# Fitting a nanobody to a SmpA/OmlA lipoprotein

How do you cover a greasy patch of protein without stranding the polar groups around it? This site on a SmpA/OmlA domain-containing lipoprotein from Rhodospirillaceae poses that problem. Its strands display valine, leucine and tryptophan, while nearby loops and helices add charges and a hydroxyl that need either water or new partners.

The target sequence: MRMEQFKTLTPDDVVGLLGSPSAVTLRGMATIWEYRGKACTFYISFYPEIPGDKLRVLGVEIDGGIAETLCLNRLRESGRPHGR

The starting nanobody: EVQLVESGGGVVQPGGSLRLSCAASGSISSPELMAWYRQAPGKQRELVALINRGGTRASADSVKGRFTISRVNAKDTVYLQMNSLRPEDTALYYCYMFFISDYFSTMYWGQGTLVTVSS

Residues are numbered sequentially along each chain, without an antibody scheme. All structures and binding effects here are computed, and none has been tested experimentally.

Initially, the nanobody's CDR1 and CDR2 loops lie around target V24, L26 and M29, while CDR3 reaches P11, D12, S20 and W33. Each candidate alters the working design, meaning the best sequence so far, and is compared with it.

## 1. D102E and F104L

In CDR3, D102 hydrogen-bonds to target S20, and F104 grazes target D12 and V15. Lengthening the acid while replacing the ring with leucine gives a predicted loss, so the starting sequence stays. The model cannot place this candidate reliably, leaving the cause unclear.

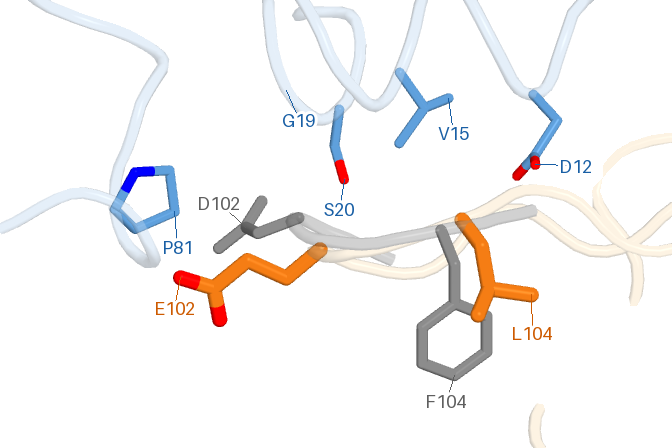
D102E and F104L near target D12, V15 and S20, with old side chains in gray, new ones in orange and target residues in blue. Here and below, any dashes link polar atoms that lie close in one sampled model; the discussion ignores those that don't recur across predictions.

## 2. S105T

CDR3's S105 hydrogen-bonds to target D12 through both backbone and side chain. With threonine here, predicted affinity rises sharply, and S105T enters the working design.

T105 keeps those bonds and also rests against target P11. Its extra methyl group probably adds nonpolar contact with the proline ring while the hydroxyl continues to serve the aspartate.

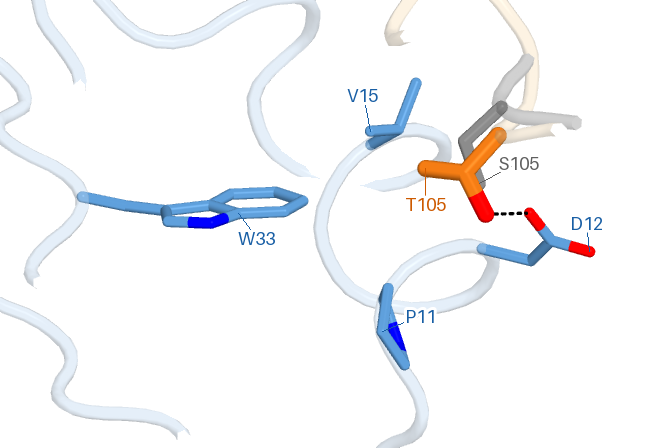
S105T beside target P11, D12, V15 and W33.

## 3. A58N

A58 in CDR2 sits against target M29. Replacing its methyl with a larger, polar side chain is disfavored by the calculation.

N58 contacts target G28 and M29 and hydrogen-bonds to the G28 backbone, but binder L33 loses target T31. The new bond may not repay the cost of dehydrating an amide and disturbing nearby packing.

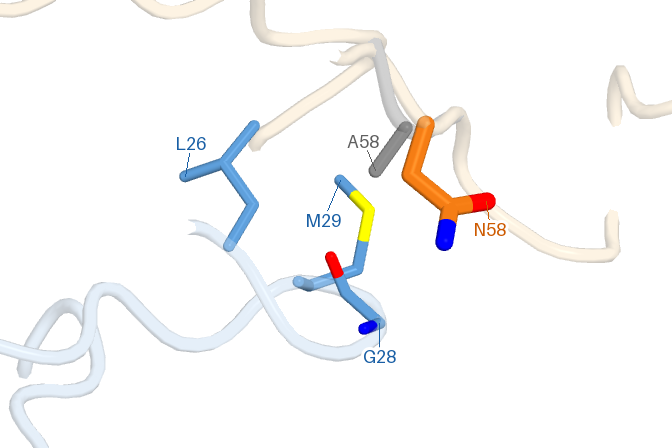
A58N beside target L26, G28 and M29.

## 4. D102E

This time, binder D102, the partner of target S20, is lengthened on its own. The candidate is predicted to bind worse. E102 now bonds to S20 through its backbone, which suggests that the extra methylene carries the carboxylate out of position.

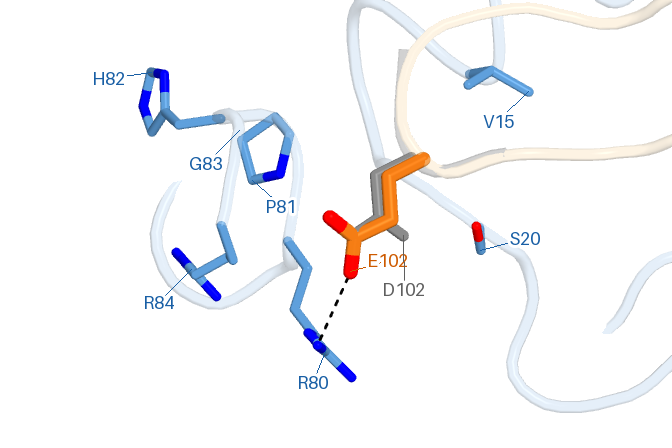
D102E with target V15, S20, P81 and H82.

## 5. T56S

CDR2's T56 leans on target L26, and serine removes its methyl group. Predicted affinity is essentially unchanged, so the working design keeps threonine. S56 only brushes L26, implying that this contact contributes little.

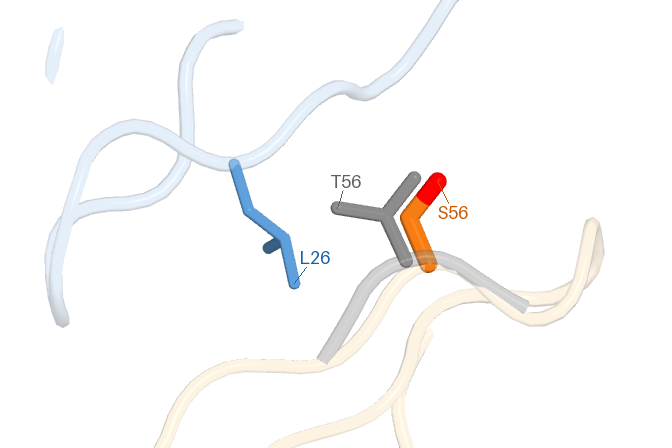
T56S next to target L26.

## 6. I100V

I100 in CDR3 nestles against target S20, P21 and W33. Shortening it by one carbon causes a large predicted loss. V100 retains only the W33 contact, apparently lacking the reach to span from that strand to the loop carrying S20 and P21.

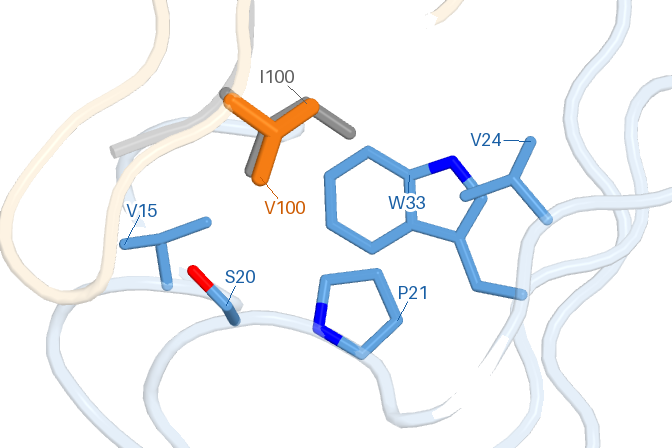
I100V among target S20, P21 and W33.

## 7. A58N and D102E

Two earlier swaps come together, at binder A58 against target M29 and binder D102 against target S20. The calculation strongly disfavors the pair.

N58 now just skims target G28, E102 makes only faint contact with target V15, S20 and P81, and binder L33 again loses target T31. Each swap is unfavorable alone, and their costs seem to accumulate.

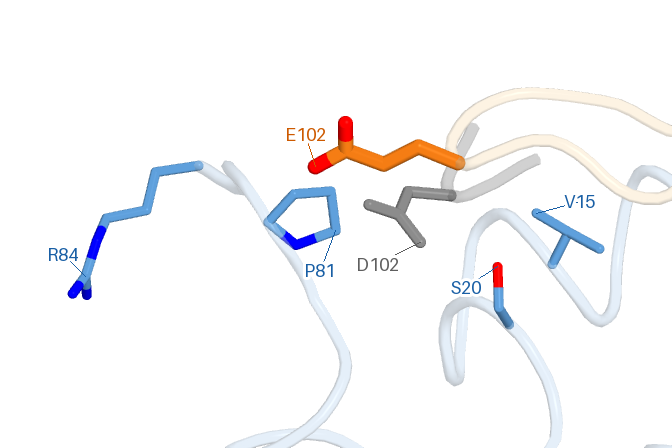
The D102E swap of this pair, near target V15, S20 and P81.

## 8. Y103F

CDR3's Y103 lies against target P81, and phenylalanine removes only its hydroxyl. This candidate is predicted to bind about as well, and tyrosine stays. F103 preserves the proline contact, so the hydroxyl appears dispensable.

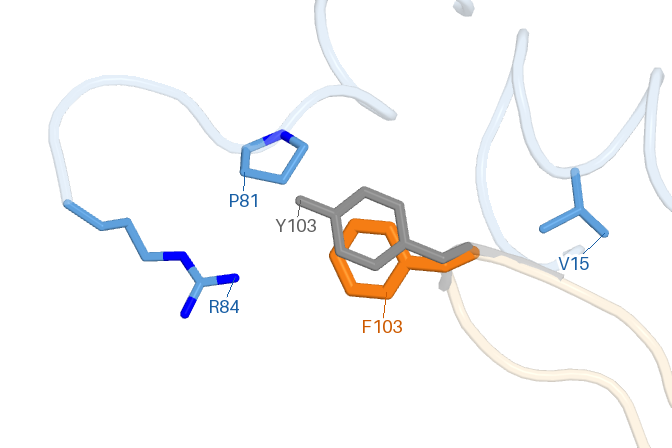
Y103F with target V15, P81 and R84.

## 9. I51W and Y103D

CDR2's I51, which scarcely reaches target L26, becomes tryptophan, while Y103 trades its ring on target P81 for an acid. Predicted affinity falls.

W51 finds no lasting target contact, D103 only grazes target D12, V15 and H82, and binder D102 loses its bond to target S20. Removing the ring is a plausible cause, though neither swap is tested alone.

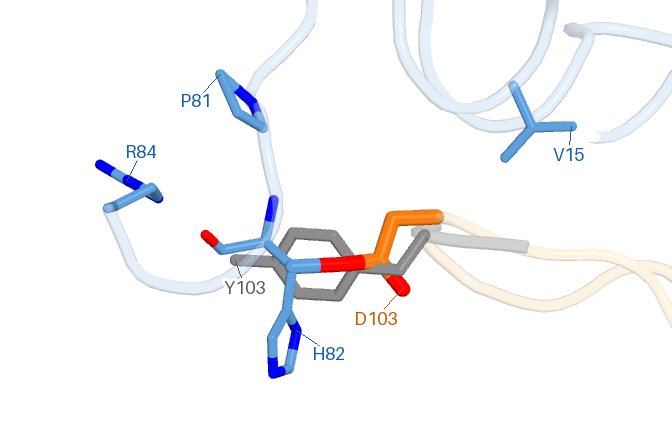
The Y103D swap of this pair, near target V15, P81 and H82.

## 10. I100Y

Tyrosine replaces the binder isoleucine that bridges target S20, P21 and W33. The result is a large predicted loss. No dependable bound arrangement emerges, so a poor fit for the bulky ring is only a guess.

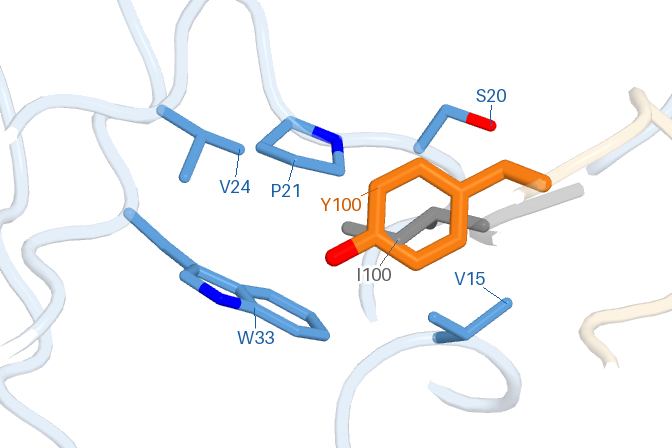
I100Y laid onto the earlier design's pose, with target S20, P21 and W33.

## 11. Y103D and T105N

Binder Y103, on target P81, becomes aspartate, and binder T105, which engages target P11 and D12, becomes asparagine. The candidate is predicted to bind much worse.

Its placement is too uncertain to read contacts from. Both swaps replace groups that lie on prolines with more polar ones, which could matter, but their effects cannot be separated.

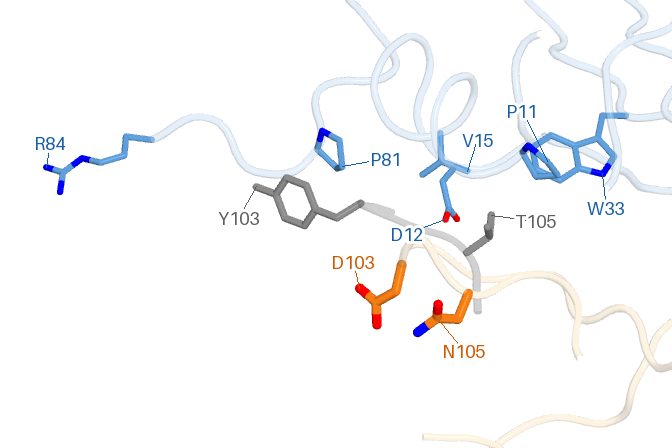
Y103D and T105N with target P11, D12 and P81.

## 12. Y103N

Here a small amide replaces the binder ring resting on target P81. The calculation disfavors the swap. N103 hydrogen-bonds to target H82 but gives up the proline contact. Since phenylalanine is tolerated, a broad ring seems more useful here than this polar bond.

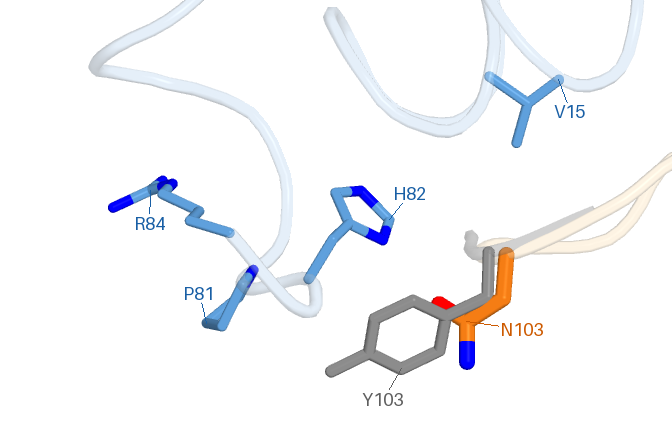
Y103N beside target P81 and H82.

## 13. L33I and T56S

CDR1's L33, touching target V24 and T31, becomes isoleucine, while T56, on target L26, becomes serine. Together they give a predicted gain, and both join S105T in the working design.

I33 keeps the same partners, and S56 touches L26 lightly. Elsewhere, binder R45 gains a salt bridge with target D53, and binder M107 settles against target K54 and L55. Because T56S alone is neutral, L33I probably drives the gain, at least alongside serine. Branching closer to the backbone may subtly adjust how the nanobody sits.

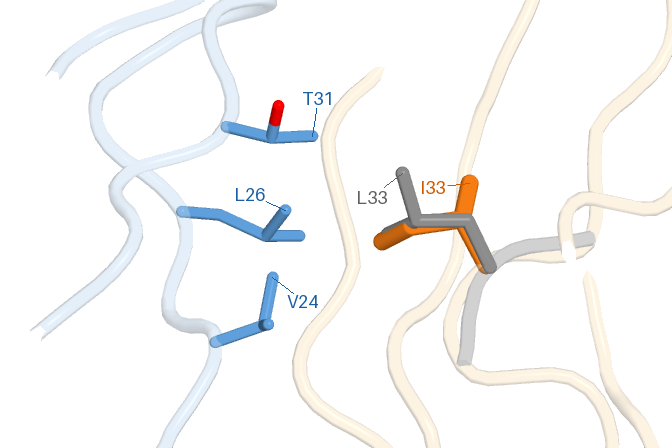
The L33I swap of this pair, with target V24, L26 and T31.

## 14. I33S and T105N

Binder I33 covers target V24 and T31, while binder T105 meets target P11 and D12. With serine and asparagine in their places, predicted affinity falls steeply.

The model offers no trustworthy arrangement to explain why. Lost nonpolar surface at either position could contribute, and although T105N also appears in candidate 11, it is never isolated.

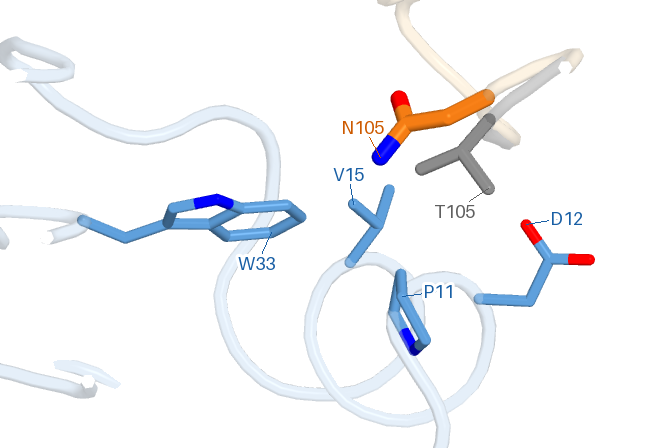
T105N from this pair laid onto the earlier design's pose, near target P11 and D12.

## 15. I100L

Leucine keeps the size of binder I100, against target S20, P21 and W33, but moves its branch point. The candidate is predicted to bind worse.

L100 retains those partners, and binder W109 gains contact with target D53. However, binder F98 loses target P11, and binder M107 loses target K54 and L55. Accommodating the new shape seems to loosen packing elsewhere.

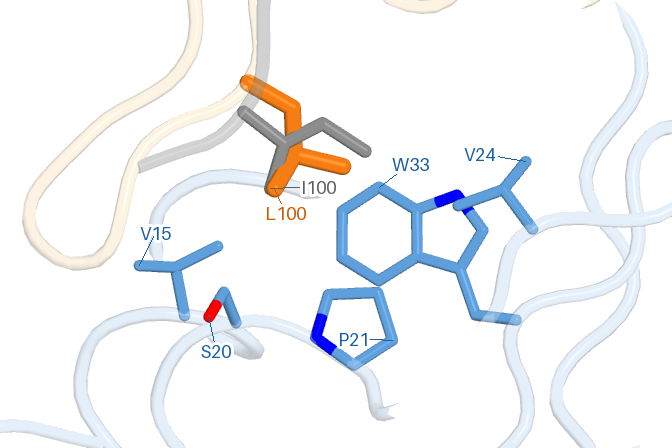
I100L among target S20, P21 and W33.

## 16. I100Y

Tyrosine again replaces I100 at target S20, P21 and W33, now in a binder carrying I33 and S56. The swap is strongly disfavored by the calculation.

Y100 contacts target S20, P21 and V24 but leaves W33. Binder S101 and D102 gain backbone-mediated hydrogen bonds with S20, yet binder I33, R45 and M107 lose their links to target V24, D53 and K54, respectively. The ring probably fits only by disrupting the wider interface.

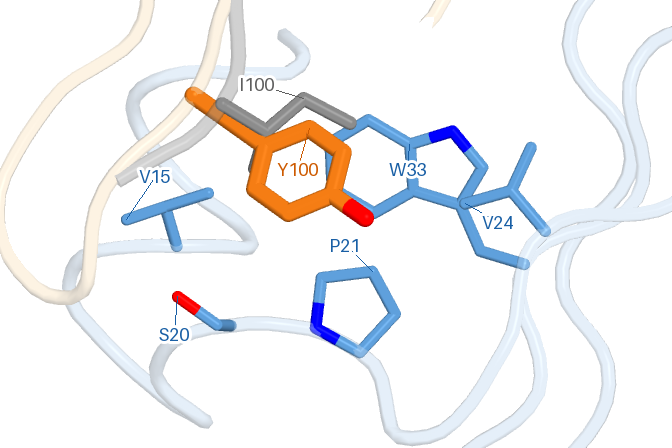
I100Y with target S20, P21, V24 and W33.

## 17. A58R

In the current working design, A58 makes only glancing contact with target L26, G28 and M29. Introducing a long, charged arginine brings a large predicted loss.

R58 presses against L26 and G28, but binder Q44 loses target I50, and the salt bridge from binder R45 to target D53 breaks. As with asparagine, extra bulk appears to buy local contact at the expense of other regions.

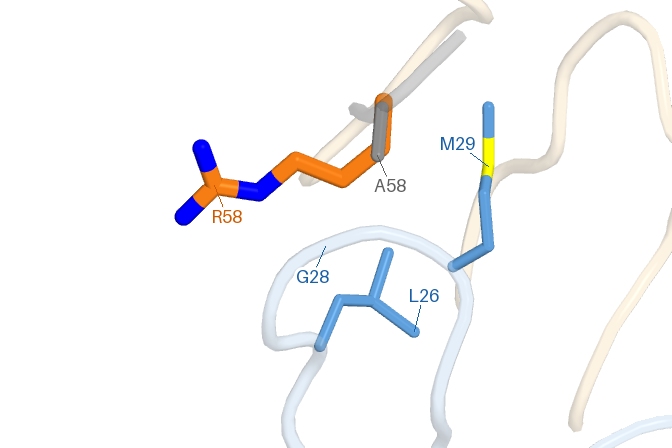
A58R beside target L26, G28 and M29.

## 18. L50Y and D102K

CDR2's L50, lying on target L26 and M29, becomes tyrosine. Binder D102, which now hydrogen-bonds to target S20 and H82, becomes lysine. Predicted affinity falls, and neither swap is kept.

The nanobody shifts, with Y50 against target T25 and L26 and K102 lacking the aspartate's bonds. Binder I33 and L47 move from target T31 and M29 onto L26, binder T105 gains target W33, and binder Q44 loses target I50. Either the larger ring or the reversed charge could be responsible.

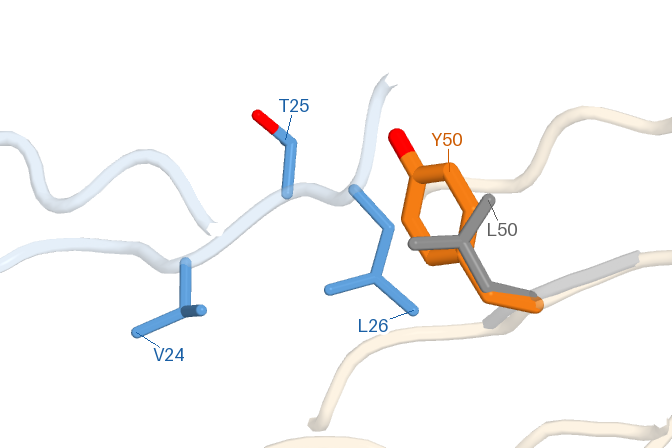
L50Y with the old binder laid onto the new pose, near target V24, T25 and L26.

## What this target wants

The best design overall is candidate 13, which carries L33I, T56S and S105T. It has a confidently modeled interface and is predicted to bind much better than the start.

Its sequence: EVQLVESGGGVVQPGGSLRLSCAASGSISSPEIMAWYRQAPGKQRELVALINRGGSRASADSVKGRFTISRVNAKDTVYLQMNSLRPEDTALYYCYMFFISDYFTTMYWGQGTLVTVSS

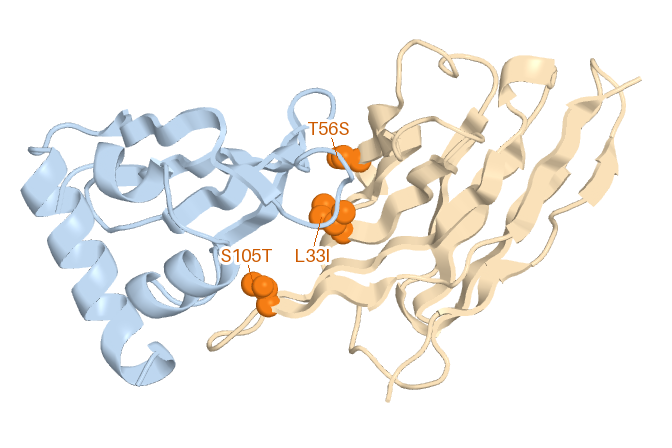
The final complex, with the target in pale blue, the binder in pale orange and side chains that differ from the start as orange spheres.

The predictions favor precisely shaped, branched side chains. Binder position 100 prefers isoleucine across target S20, P21 and W33, with valine, leucine and tyrosine all falling short. Position 105 prefers threonine, which combines hydrogen bonding to target D12 with packing against P11. At 33, isoleucine on target V24 and T31 is favored in the company of S56.

Around these, the calculations favor a short acid at 102 for target S20 and H82, an aromatic ring at 103, and a small alanine at 58. Position 56 accepts serine or threonine. Binder L47, L50, F98 and M107 provide further modeled packing, and R45 supplies a salt bridge, though none is varied alone.

The changes to avoid, according to these predictions, are reshaping 100, enlarging 58, lengthening 102 and replacing the ring at 103 with a small polar group. Several disfavored candidates gain a hydrogen bond while giving up packing, so judge any new bond by what happens across the whole interface.